# Minibinder variants against an NlpC/P60 family protein

Target, an NlpC/P60 family protein: MKWDDLLTVPYKANGRDMSGMDCYGLVLECCRRNGTPLRDVRYEGTEISADTLSFYTRAVNVRPIESAEAGAIIECEYEGNLHIGFLVDTKTVLHMTYECMRVSPLLAFRHVQFYEVIKK

Starting minibinder: GEEELRELKEWREELKRRIKLTKQDLKEKEAEEKKEGDPSPLIKRAIILSKEVLFKMKKDLKKTKEKIKEVEKAMQ

Predicted starting complex, target first:
Amino acid sequence: MKWDDLLTVPYKANGRDMSGMDCYGLVLECCRRNGTPLRDVRYEGTEISADTLSFYTRAVNVRPIESAEAGAIIECEYEGNLHIGFLVDTKTVLHMTYECMRVSPLLAFRHVQFYEVIKK
Amino acid sequence: GEEELRELKEWREELKRRIKLTKQDLKEKEAEEKKEGDPSPLIKRAIILSKEVLFKMKKDLKKTKEKIKEVEKAMQ
């Protein structure tokens, strides 16, 4: 289906293709496939800083929304760190972790903030 | 103290709500899977993860209840 082939993609820091993706790379690809391309803001410097910065302050073409919508992005806490994922529907999150690609219920996440991609 | 106990009780109730909703969502996904002759890998994976999350939530609820008892005893 629309996202099924993504389920085999391995984790790769700064990855942006089917050979590997990080959490941002996965969301970028999901948004591209969904017809609402998200602007890529690549990380500068060391590997640590990207995990501590709010997605909203870094992404130029998103706005916060109050509830889960299919095609939206979530920003959340995952295993003690800032994390992002893609809502394939209102209850289901596709997201990349250091261990593997996961398809998790939205209810598994804490401190969730939703964003939609701004069309232009 | 009192604030710690309040926060623990709030989390206990939130876990109960999440468990109930996750059980409901899981049943809906399982019904969707049975309706399709060739269900997508995405729904199959979502079912597996929902079961794992549900199991973890139940364990966390048990631990939270035990922690509440410990804090209440310490406050006597």

Every structure and binding effect described here was computed, not measured.

## p.Thr22Tyr

The prediction was that p.Thr22Tyr, if made, would severely compromise binding. Binder Thr22, in helix 1, only grazed target Leu107, and tyrosine left no reliable bound arrangement. The ring may have been too bulky there.

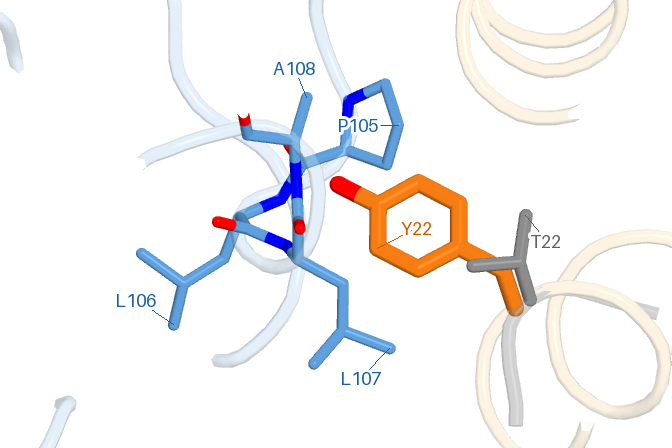
Binder p.Thr22Tyr overlaid on the starting pose, with the old side chain gray, the new one orange and target Pro105 to Ala108 blue. Only one of the repeated predictions is pictured each time, with dashes for its possible hydrogen bonds; some don't hold up in repeat predictions, and the text doesn't count them.

## p.Arg18Ile

The p.Arg18Ile variant was expected to bind far more weakly than its parent, still the starting design. Binder Arg18, in helix 1, hydrogen-bonded to the backbone of target Leu107 and Phe109. An isoleucine side chain cannot make such bonds, which may explain why the binder's placement became uncertain.

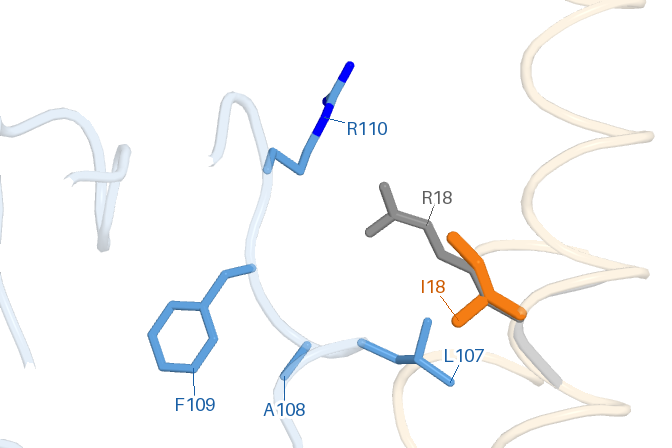
Binder p.Arg18Ile overlaid on the parent's pose, with target Leu107 to Arg110.

## p.Arg45Gln

Following p.Arg45Gln, the target was predicted to be bound better, and this variant became the parent. Binder Arg45, in helix 2, had rested against target Leu7 and Val103 and hydrogen-bonded to the Leu7 backbone. The shorter, neutral glutamine kept only the Val103 contact, so the contacts did not explain the gain.

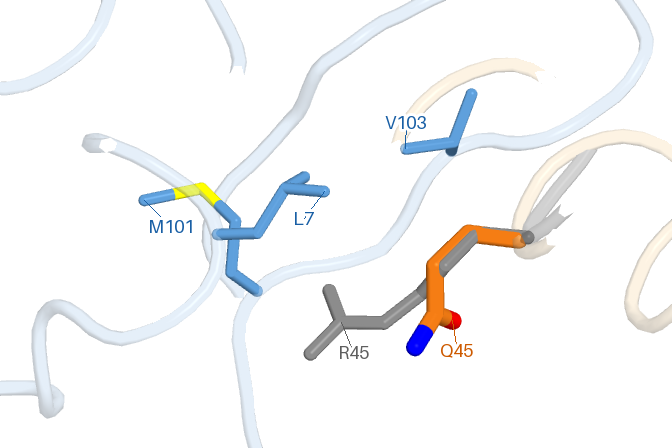
Binder p.Arg45Gln with target Leu7, Met101 and Val103.

## p.Ser50Ile

In the modelled complex, the p.Ser50Ile variant bound less favorably than the parent. Binder Ser50, in helix 2, had only brushed target Pro105. Isoleucine packed against it, and binder Lys29 gained a salt bridge to target Asp89. These added contacts left the decline unexplained.

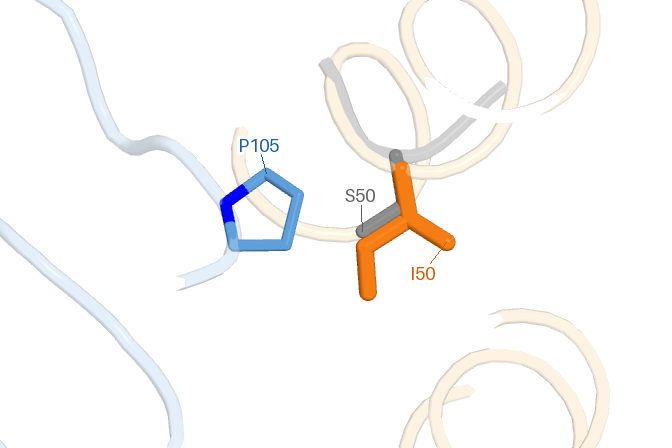
Binder p.Ser50Ile with target Pro105.

## p.Arg18Asn

If p.Arg18Asn were made, the models indicated, binding would suffer greatly. No dependable complex emerged. Asparagine can donate hydrogen bonds, but it was probably too short to replace binder Arg18 at the backbone of target Leu107 and Phe109.

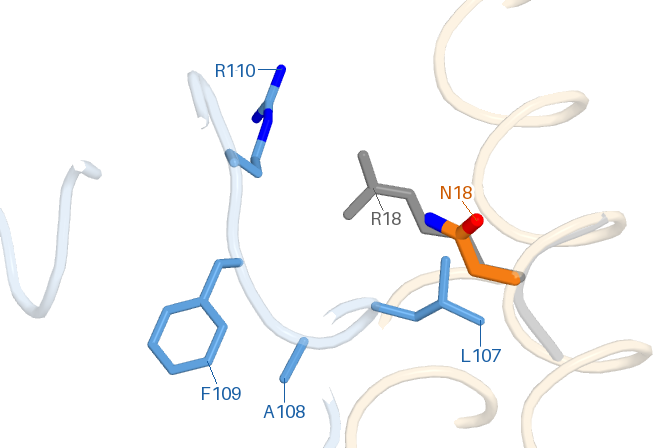
Binder p.Arg18Asn overlaid on the parent's pose, with target Leu107 to Arg110.

## p.Arg18Leu

The p.Arg18Leu variant was predicted to show much weaker binding than the parent. Like isoleucine, leucine offered no side-chain donor to the backbone of target Leu107 and Phe109, and the binder could not be placed reliably.

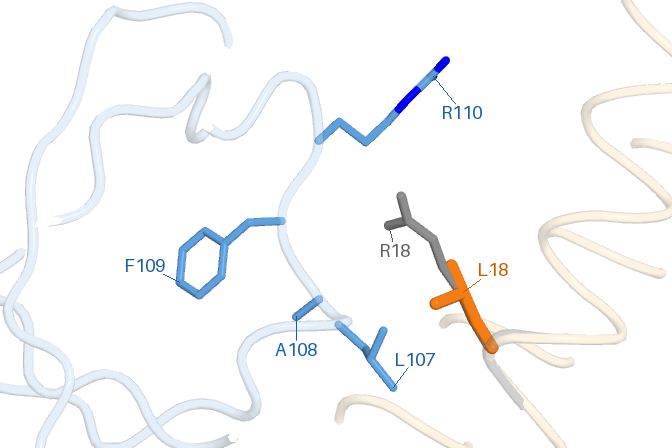
Binder p.Arg18Leu overlaid on the parent's pose, with target Leu107 to Arg110.

## p.Ala46Met

After p.Ala46Met, predicted binding fell far below the parent's. Binder Ala46, in helix 2, lay just within reach of target Thr92 and Val103, whereas methionine left the arrangement in doubt. Alanine's light contact perhaps reflected its small size more than any spare room.

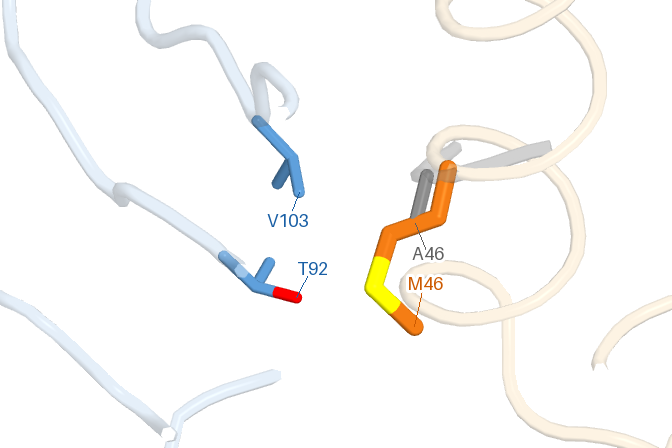
Binder p.Ala46Met with target Thr92 and Val103.

## p.Gln45Lys

In the computed complex, the p.Gln45Lys variant bound less favorably than the parent. Lysine lay against target Val103 as glutamine had, and binder Ala46 also closed onto that valine. Since arginine had likewise trailed glutamine, positive charge was possibly unwelcome here in this background.

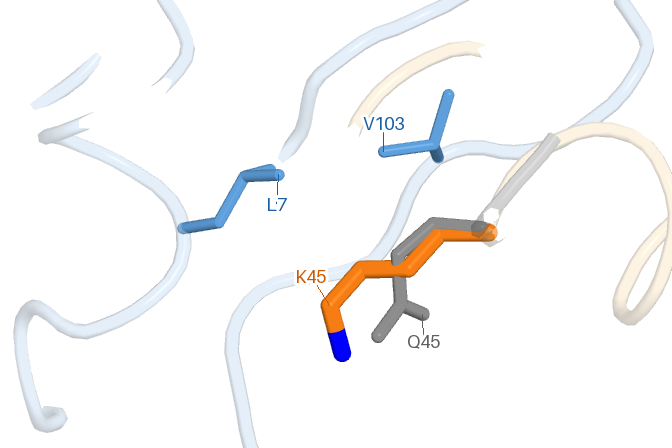
Binder p.Gln45Lys with target Leu7 and Val103.

## p.Pro41Tyr

Making p.Pro41Tyr was predicted to impair binding severely. Binder Pro41 sat against target Asp4 at the start of helix 2, and tyrosine gave no trustworthy complex. Compact, rigid proline often suits a helix's first turn, and a large ring may have disturbed that fit.

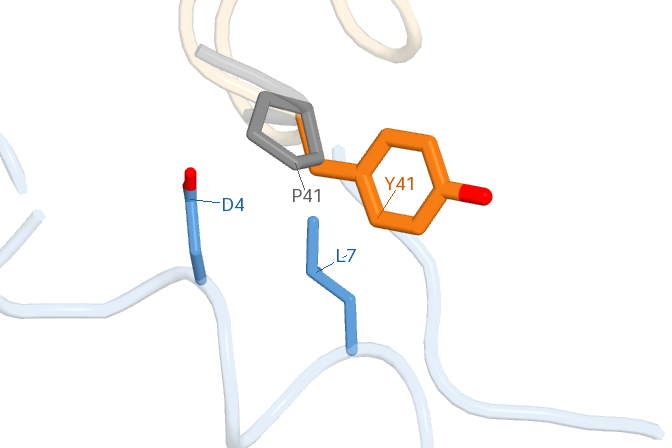
Binder p.Pro41Tyr with target Asp4 and Leu7.

## p.Arg18Phe

Far weaker binding than the parent's was expected of the p.Arg18Phe variant. Its position on the target was unresolved, suggesting that aromatic bulk could not replace arginine's hydrogen bonds to target Leu107 and Phe109.

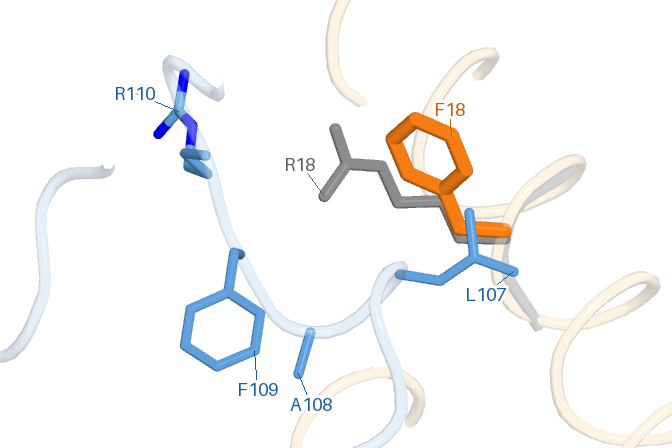
Binder p.Arg18Phe overlaid on the parent's pose, with target Leu107 to Arg110.

## p.Thr22Tyr on the Gln45 parent

Following p.Thr22Tyr, the target was again predicted to be bound far worse than by the parent. Threonine's glancing contact with target Leu107 gave way to an ill-defined complex, consistent with crowding whichever residue the parent carried at position 45.

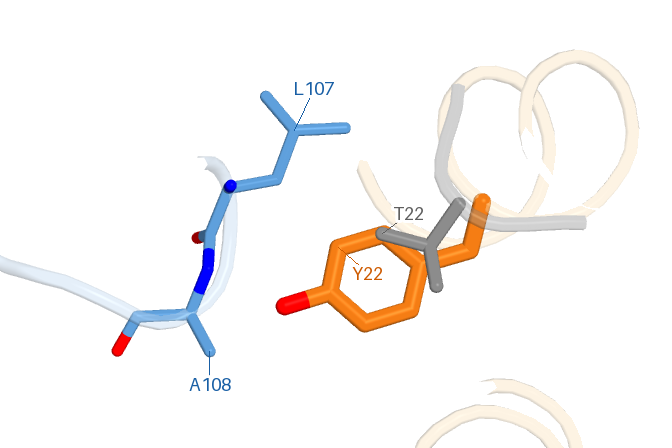
Binder p.Thr22Tyr with target Leu107 and Ala108.

## p.Trp11Arg

As modelled, the p.Trp11Arg variant bound much less favorably than the parent. Binder Trp11, in helix 1, had lain against target Arg110, and no credible placement survived its replacement. Aromatic rings pair well with arginine, whereas a second positive charge may have been repelled.

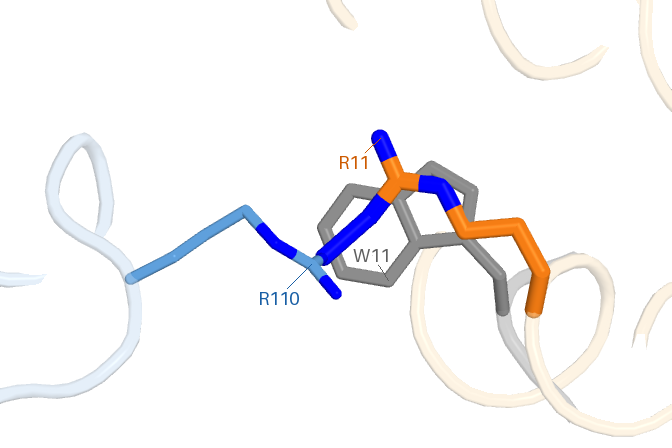
Binder p.Trp11Arg with target Arg110.

## p.Ser40Glu

Were p.Ser40Glu made, the prediction ran, binding would be badly compromised. Binder Ser40, in the loop before helix 2, touched target Met1, while the glutamate variant had no clear bound position. A longer, acidic side chain may have been crowded, or repelled by nearby target Asp4.

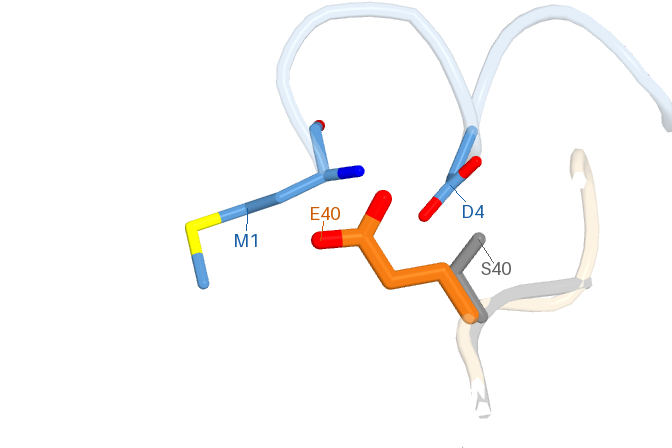
Binder p.Ser40Glu with target Met1 and Asp4.

## p.Pro41His

The p.Pro41His variant was expected to bind more weakly than the parent. Histidine kept proline's packing against target Asp4 and added a backbone hydrogen bond to it. Binder Leu42 also gained a backbone hydrogen bond to target Asp4 and a contact with target Val88. As with tyrosine, the cost may have lain in losing proline's shape.

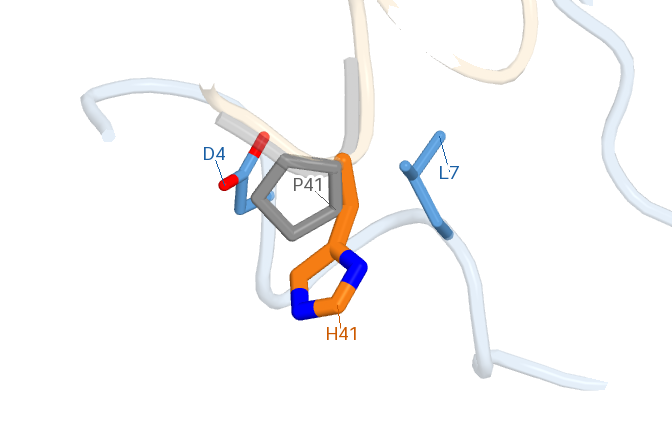
Binder p.Pro41His with target Asp4 and Leu7.

## p.Asp25Glu

After p.Asp25Glu, predicted binding improved, and the edit joined p.Arg45Gln in the parent. Both acids, in binder helix 1, rested against target Lys91. Glutamate's extra reach may have placed its charge better near the lysine, although no new salt bridge appeared.

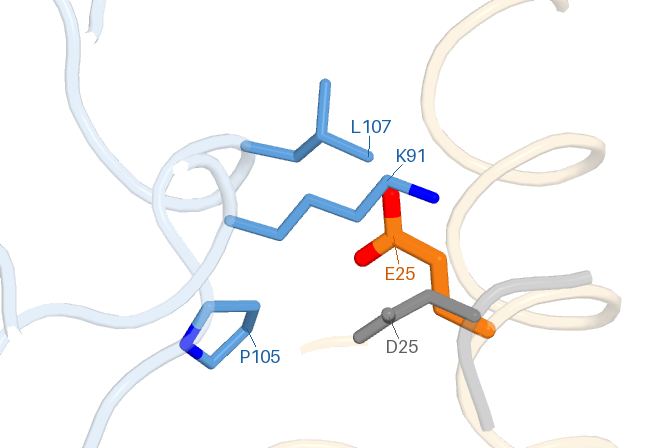
Binder p.Asp25Glu with target Lys91, Pro105 and Leu107.

## p.Arg18Asn on the Glu25/Gln45 parent

In the calculations, the p.Arg18Asn variant again bound far less favorably than the parent. Without arginine's hydrogen bonds to target Leu107 and Phe109, the complex was uncertain even with binder Glu25 present.

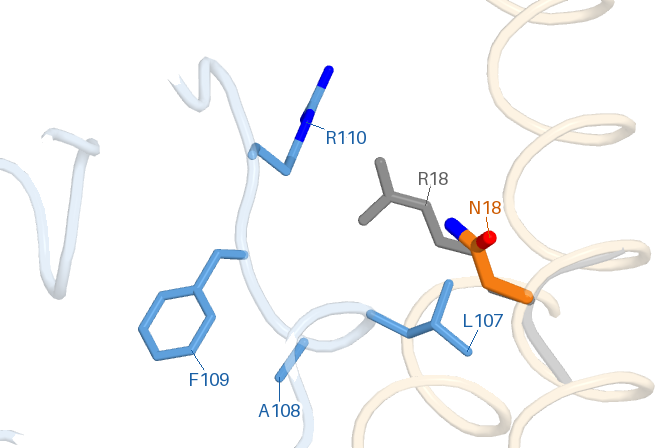
Binder p.Arg18Asn overlaid on the parent's pose, with target Leu107 to Arg110.

## p.Leu49Asp

Making p.Leu49Asp was predicted to improve binding, and the edit was carried forward. Binder Leu49, in helix 2, had simply leaned on target Val103. Aspartate kept that contact, hydrogen-bonded to the valine's backbone, and met target Arg102 through both packing and a salt bridge. The site apparently rewarded a side chain able to engage these polar partners.

Elsewhere, binder Lys29 gained a hydrogen bond to target Thr92, while binder Gln45 and Ala46 settled against target Leu7 and Val103, respectively.

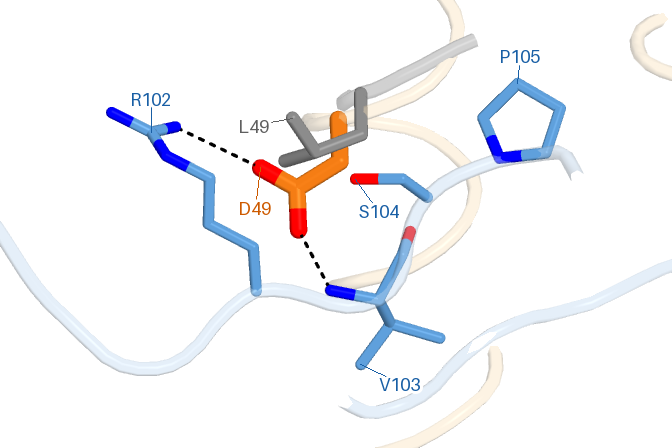
Binder p.Leu49Asp with target Arg102 to Pro105.

## p.Arg18Trp

The p.Arg18Trp variant was expected to bind much more weakly than the parent. The binder shifted, and tryptophan lay against target Arg39, Asp40, Val41, Tyr56 and Val60 instead of bonding to Leu107 and Phe109. Binder Lys29 lost its hydrogen bond to target Thr92, and binder Met57 left target Leu107. This suggested that arginine had helped hold the whole binder in register.

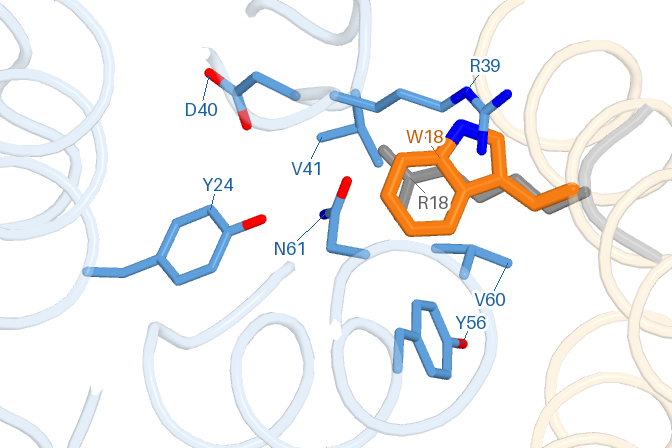
Binder p.Arg18Trp, with the parent overlaid on the new pose, and target residues including Arg39, Asp40, Val41, Tyr56 and Val60.

## p.Gln45Arg

Following p.Gln45Arg, the target was predicted to be bound about as well as by the parent, which was retained. Glutamine had touched target Leu7 and Val103, whereas arginine kept only Val103 and brought its positive charge near target Arg102. Glutamine's earlier advantage thus seemed to depend on the surrounding sequence, for reasons the contacts did not reveal.

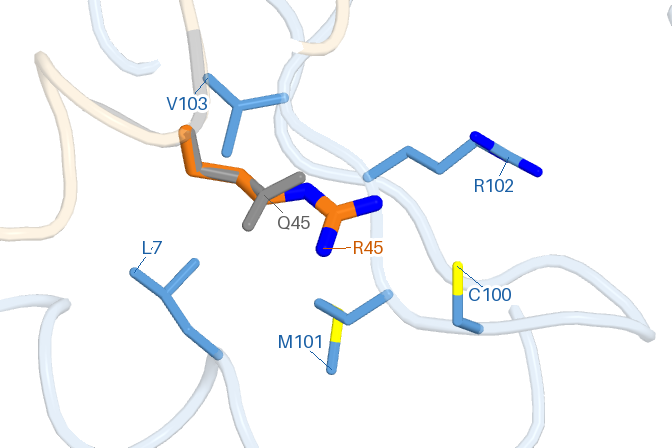
Binder p.Gln45Arg with target Leu7 and Cys100 to Val103.

## p.Asp25Glu/p.Arg45Gln/p.Leu49Asp

The best design overall carried p.Asp25Glu/p.Arg45Gln/p.Leu49Asp. It was predicted to bind far better than the starting design, through a confidently modelled interface.

Final sequence: GEEELRELKEWREELKRRIKLTKQELKEKEAEEKKEGDPSPLIKQAIIDSKEVLFKMKKDLKKTKEKIKEVEKAMQ

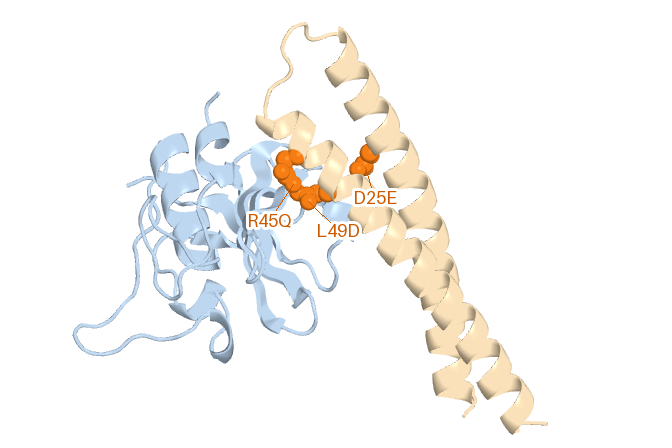
The whole final complex, with the target pale blue, the binder pale orange and the side chains of p.Asp25Glu/p.Arg45Gln/p.Leu49Asp as orange spheres.

On binder helix 1, the predictions favored Arg18 to hydrogen-bond with the backbone of target Leu107 and Phe109, and aromatic Trp11 against target Arg110. They preferred the longer acid, binder Glu25, beside target Lys91, while binder Lys29 supplied a hydrogen bond to target Thr92.

On helix 2, they favored compact Pro41 against target Asp4 and acidic Asp49 facing target Arg102, with which binder Glu52 also formed a salt bridge. Neutral glutamine at binder position 45 beat lysine and matched or beat arginine. The best design also kept nonpolar contacts that no edit tested: binder Leu21 and Met57 on target Leu107, binder Leu42 on target Trp3 and Val103, and binder Val53 on target Pro105 and Ala108.

The predictions disfavored every replacement tried for binder Arg18, as well as arginine at binder position 11, glutamate at 40, and the larger side chains tried at 22, 41, 46 and 50, even where those added contacts.